# Side-chain substitutions in a nanobody against a DUF6950 protein

The target was a DUF6950 domain-containing protein from unclassified Caudoviricetes, possibly just one domain of it: MRIQNWPRVIADQIKEHSNIPFEWGKKDCCLAVADIVNLYAGFDIAEDFRGKYKTLLGSKRALKTYGQGDIKSTIDTMMTEIPVEEAGRGDLALVKTEAGESLAILFSTRAWAMGENGMVALTMDKVICTWRVE

The starting nanobody, numbered sequentially rather than by an antibody scheme: EVQLQESGGGLVQAGGSLRLSCAASGRTDLIFAMGWFRQAPGKEREFVAEIIVDLGSTYYADSVKGRFTISRDNAKNTVYLQMNSLKPEDTAVYYCAAFVTDPYGEFYWGQGTQVTVSS

Structure prediction before any mutation:
Amino acid sequence: MRIQNWPRVIADQIKEHSNIPFEWGKKDCCLAVADIVNLYAGFDIAEDFRGKYKTLLGSKRALKTYGQGDIKSTIDTMMTEIPVEEAGRGDLALVKTEAGESLAILFSTRAWAMGENGMVALTMDKVICTWRVE
Amino acid sequence: EVQLQESGGGLVQAGGSLRLSCAASGRTDLIFAMGWFRQAPGKEREFVAEIIVDLGSTYYADSVKGRFTISRDNAKNTVYLQMNSLKPEDTAVYYCAAFVTDPYGEFYWGQGTQVTVSS
């Protein structure tokens, strides 16, 4: 369930993540987003993955070992996919980047994902699928 | 509780320039992002440009990249859209928008200002 001040939490977290370096297994494309979702919705989608990898290849092994093999299949076991056109602010997205797939949070007109030097905003044409955050 | 006041629209010849302004008042401490959308007759409102208030990051629609620049005057809570190399297809009503975090993360809109680019 989203907390009362959830839009402010997202805005503050985007700001706090604006200059944090990307680090596999700490603040990466999935864990940074999972940390933020946990703060405003009280649900840690990455709980089973914390401490389990430190590299890109490690993340892929962790998805096979502790998840369903990939990001989408893993999130599908925990959350309800909705049509992208029905998704809005505070919902979770999977986005396609040049570096691969990443989780993102929809906020304003953008999908916010963890980049190399902090969170960056992506246009909605990069969104592959979305899930409702209750 | 956020009010937006646009100015700077008008008639300009193709290849010319205009600068739009949007002043925000009220609970401006709640604004996450400000930007511009436009609507041509018979078309849906489309994104033009956005600036993230606390970060200064800017974003543009592909159709205006390299020609339009969004900027912000923090002291006046005012954003600007510098429009260069204008084309007839830029003709539209331009709306200032603010994404306000409280209570539910919503856009607030100005009344719009007409930009007409003659060939």

All structures and binding effects here were computed, not measured, and the predictions may be mistaken.

Candidate 1. The substitution L55G removed a CDR2 leucine that rested against the target's W112. The modelled interface deteriorated. Glycine made no steady contact with the target, and a new salt bridge elsewhere, from binder D102 to target R8, did not make up the difference. The leucine probably helped by covering the tryptophan's broad, largely nonpolar ring.

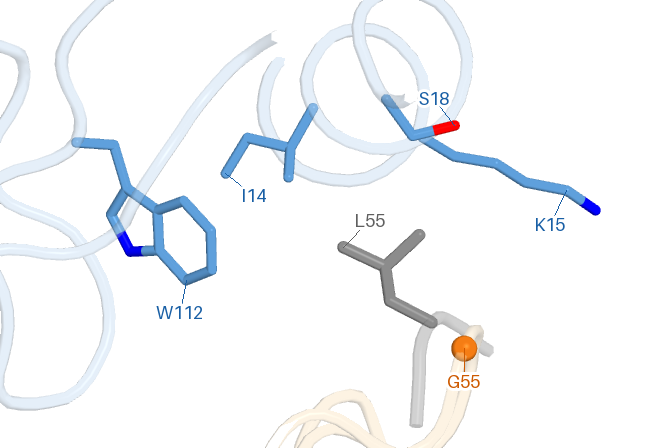
L55G beside target I14, K15, S18 and W112, with the old side chain in gray, the new one in orange and target residues in blue. These views use one predicted model apiece and draw its polar contacts as dashes; the text counts only contacts that most of the models share.

Candidate 2. L55D replaced the same leucine, next to target W112, with aspartate. This was expected to be a weaker binder than the template, the best design so far. Its placement on the target was too uncertain to read contacts from. Like glycine, aspartate offers little nonpolar surface, so both results suggest that this spot prefers a hydrophobic side chain.

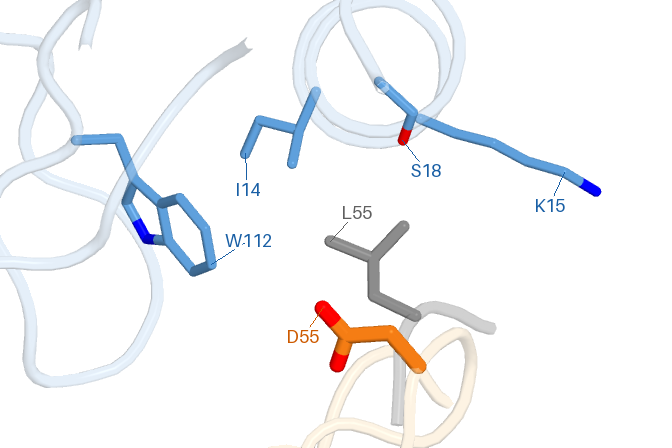
L55D with target I14, K15, S18 and W112.

Candidate 3. In CDR3, T101V swapped the hydroxyl of a threonine for a methyl group. The threonine had touched P7, in a helix of the target. Predicted affinity was essentially unchanged, and the template was retained. Valine reached the target's R8 and F107 as well as P7, but the added contacts brought no clear benefit. The two side chains have nearly the same shape, and the hydroxyl appeared dispensable.

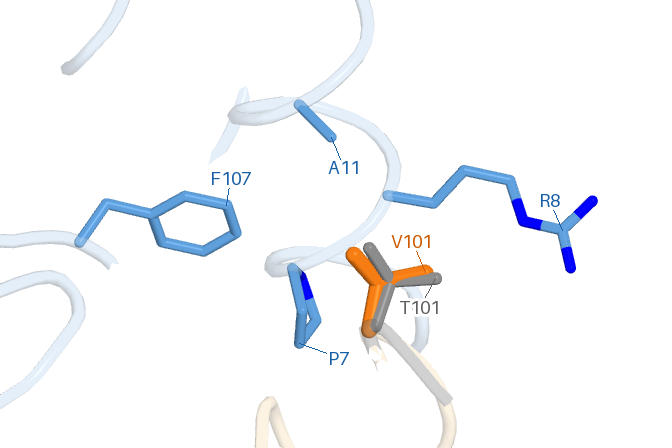
T101V with target P7, R8, A11 and F107.

Candidate 4. E50R reversed the charge of a CDR2 glutamate that formed a salt bridge with target R110 and hydrogen bonds with target S108 and T109. The result was a large predicted loss. No reliable binding arrangement emerged. A likely cause is that the substitution both removed the ion pair and set a long, positive side chain facing another arginine.

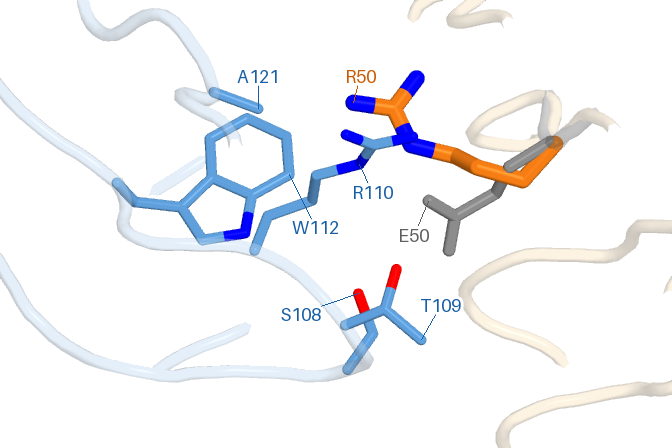
E50R, laid onto the template's pose, with target S108, T109, R110, W112 and A121.

Candidate 5. T101W put tryptophan in place of the CDR3 threonine beside target P7. By the score, it was far inferior to the template. The nanobody could not be positioned with confidence. A site that accepted threonine and valine may simply have had no room for a double ring.

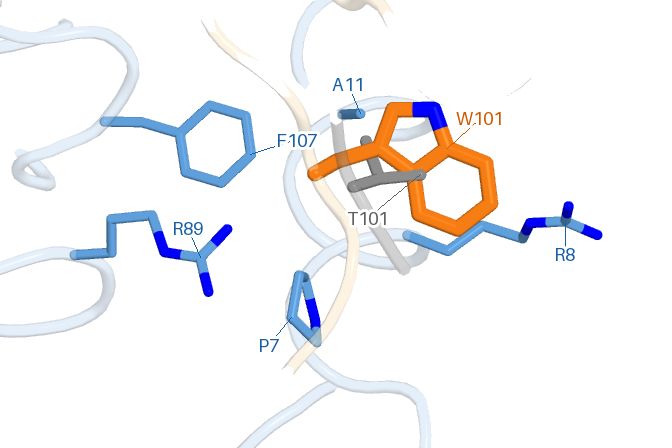
T101W with target P7, R8, A11, R89 and F107.

Candidate 6. The CDR1 phenylalanine changed by F32I lay against the target's helical A11 and I14 and its F107, S108 and W112. With isoleucine there, predicted affinity was much lower. The modelled complex was too doubtful to interpret. Isoleucine is also hydrophobic, but it is shorter and branched near the backbone, and presumably could not span this patch as a flat ring did.

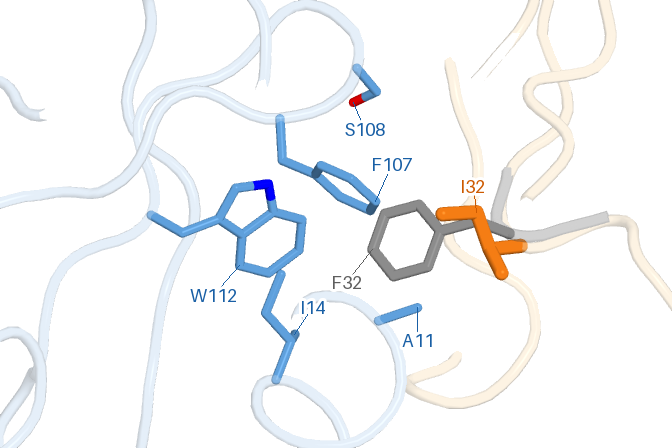
F32I, superimposed on the template's pose, with target A11, I14, F107, S108 and W112.

Candidate 7. T101A trimmed the threonine next to target P7 down to a methyl group. The modelled interface improved, and this design became the template. Alanine touched both P7 and R8. The backbones of binder V100 and D102 gained hydrogen bonds to target R89, while binder Y104 lost its own and binder F107 lost contact with target S108. A smaller residue may have let CDR3 settle more comfortably against the target, which would also fit the result with tryptophan.

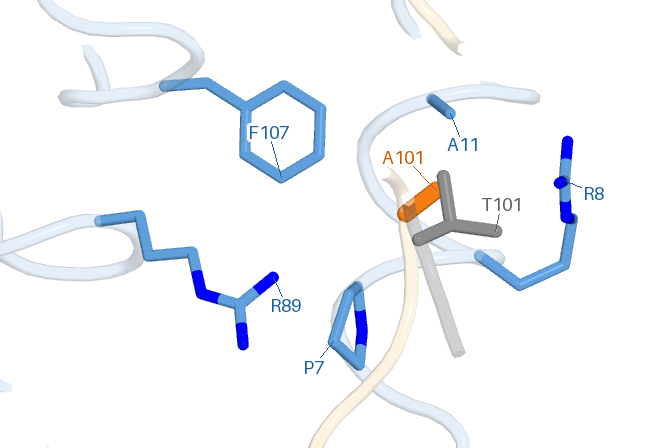
T101A with target P7, R8, A11, R89 and F107.

Candidate 8. F99V shortened a CDR3 phenylalanine that, in the new template, touched target S108. The score barely moved, so phenylalanine stayed. Valine kept the S108 contact, although the backbone hydrogen bond from binder V100 to target R89 disappeared. A smaller nonpolar group seemed to be enough beside this serine.

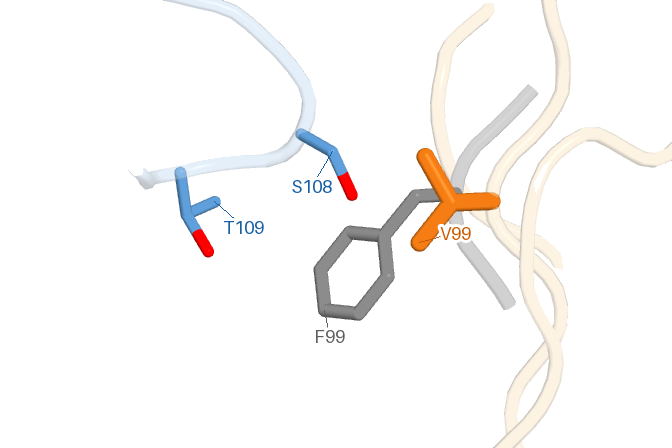
F99V with target S108 and T109.

Candidate 9. G105A added a methyl group to a CDR3 glycine whose backbone was hydrogen-bonded to target R89. This gave a predicted gain, and the substitution joined T101A in the template. Alanine preserved the bond and made no new contact, so the contacts do not account for the result. One possibility is that alanine, being less flexible than glycine, helped hold the loop in its bound shape.

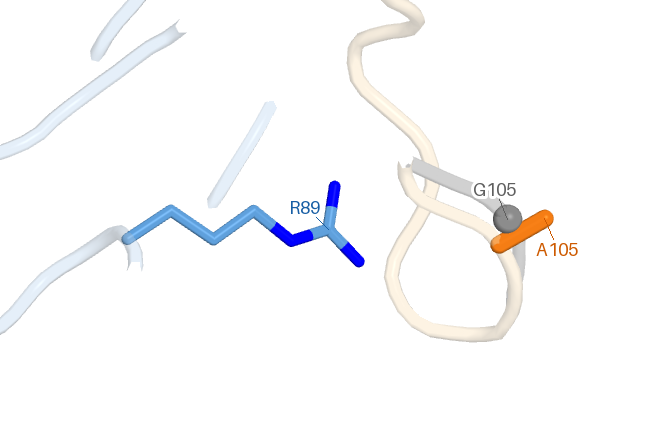
G105A with target R89.

Candidate 10. L30G removed the side chain of a CDR1 leucine that only grazed target R8. The candidate was expected to be a much weaker binder. Glycine still brushed R8, but other contacts shifted. Backbone hydrogen bonds from binder D29 to target R8 and binder V100 to target R89 were lost, as was the contact of binder F32 with target S108. Meanwhile, binder A101 picked up target F107, and binder A105 met target P7 and R89. The leucine may have mattered mainly by supporting the nanobody's own loops.

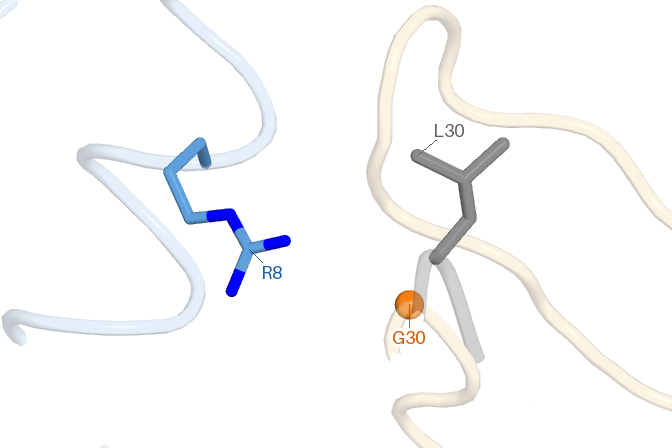
L30G with target R8.

Candidate 11. Y59D exchanged a CDR2 tyrosine, which lay against target R110 and A121, for aspartate. It proved inferior by the score. Aspartate still touched R110, but formed no salt bridge with it and no longer reached A121. Arginine often lies along aromatic rings, and that broad contact probably suited this position better than a short acid did.

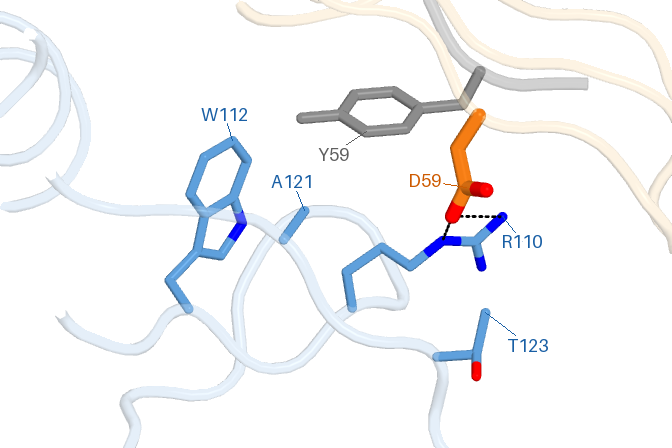
Y59D with target R110, W112, A121 and T123.

Candidate 12. P103M introduced methionine at a CDR3 proline that sat against target P7. The modelled interface deteriorated sharply. Methionine made only glancing contact with target Q4, W6 and P7. Binder A105 gained contacts with target W6, P7 and R89, but backbone hydrogen bonds were lost from binder D29 to R8 and from binder V100 and D102 to R89. Proline's rigid ring likely helped shape the loop for those R89 bonds.

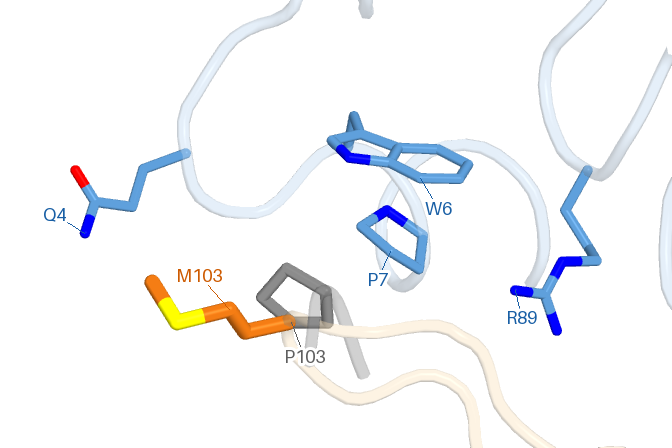
P103M with target Q4, W6, P7 and R89.

Candidate 13. F32P placed proline at the CDR1 position that contacted target A11, I14, F107, S108 and W112. A large predicted loss followed. As with isoleucine, no trustworthy pose was found. Neither replacement supplied a large aromatic surface, the simplest explanation for both outcomes, and proline may also have distorted the backbone.

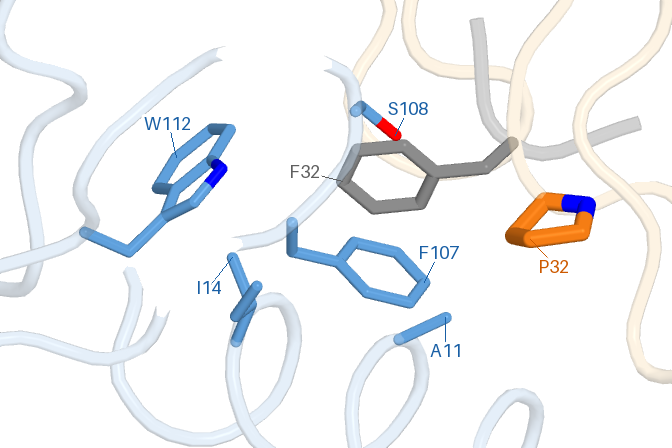
F32P with target A11, I14, F107, S108 and W112.

Candidate 14. A101Y enlarged the CDR3 alanine touching target P7 and R8 to tyrosine. Predicted affinity was far lower, even though tyrosine kept both contacts and added target A11. Size seemed to govern this position: alanine had done best, threonine and valine were intermediate, and both aromatic residues fared poorly. A bulky ring probably kept the loop from sitting close to the target's helix.

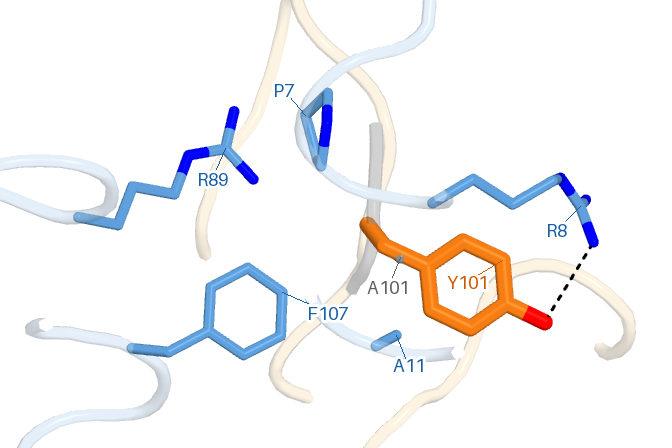
A101Y with target P7, R8, A11, R89 and F107.

Candidate 15. L30S put a small polar residue in place of the CDR1 leucine at the edge of target R8. It scored far below the template. Serine likewise skimmed R8, while binder D29, V100 and D102 lost their backbone hydrogen bonds to the target. There were new contacts from binder A101 to target F107 and binder A105 to target P7, and a hydrogen bond from binder E50 to target T109. Serine and glycine thus disturbed the interface similarly, consistent with leucine's bulk helping to organize the loops.

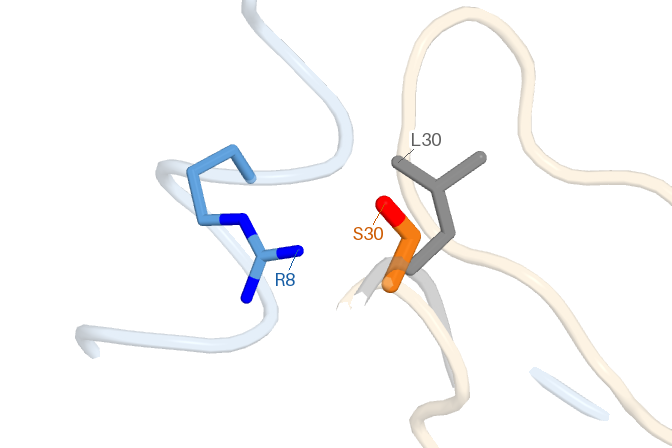
L30S with target R8.

Candidate 16. D54E lengthened a CDR2 aspartate that touched target K15 by one carbon. There was no appreciable predicted gain or loss, and aspartate was kept. Glutamate left K15 and formed a salt bridge with target R8, but it also came near the negatively charged target D12. The attraction and repulsion may have roughly cancelled.

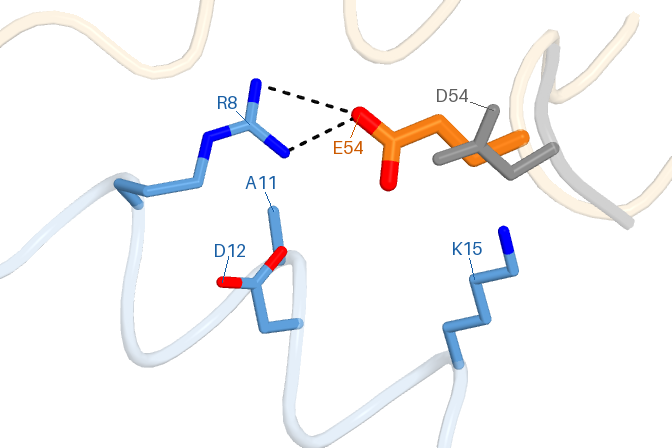
D54E with target R8, A11, D12 and K15.

The best design overall was candidate 9, carrying T101A and G105A. It was far superior to the starting nanobody by the score, and its interface was predicted with confidence. Its sequence: EVQLQESGGGLVQAGGSLRLSCAASGRTDLIFAMGWFRQAPGKEREFVAEIIVDLGSTYYADSVKGRFTISRDNAKNTVYLQMNSLKPEDTAVYYCAAFVADPYAEFYWGQGTQVTVSS

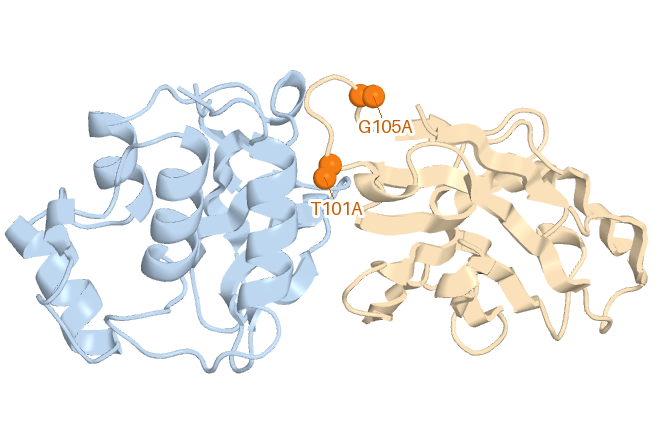
The whole final complex, with the target in pale blue, the nanobody in pale orange and the side chains that differ from the start as orange spheres.

Against this target, the predictions favor an aromatic ring at binder position 32, spanning target A11, I14, F107, S108 and W112. They also favor a hydrophobic residue such as leucine at 55 to cover W112. Target R110 appears best served by an acid at binder position 50 and a ring at 59.

In CDR3, the predictions favor alanine at 101 and 105 and proline at 103, in a loop that fits against target P7 and R8 and offers its backbone to R89. Leucine at binder position 30 looks worth keeping despite its slight contact with the target. Positions 54 and 99 seem more forgiving, having accepted glutamate and valine respectively.

The changes to avoid, as modelled, are bulky rings at 101, a positive charge at 50, small residues at 30, and the loss of the ring at 32, 59 or 103 or of the hydrophobic side chain at 55.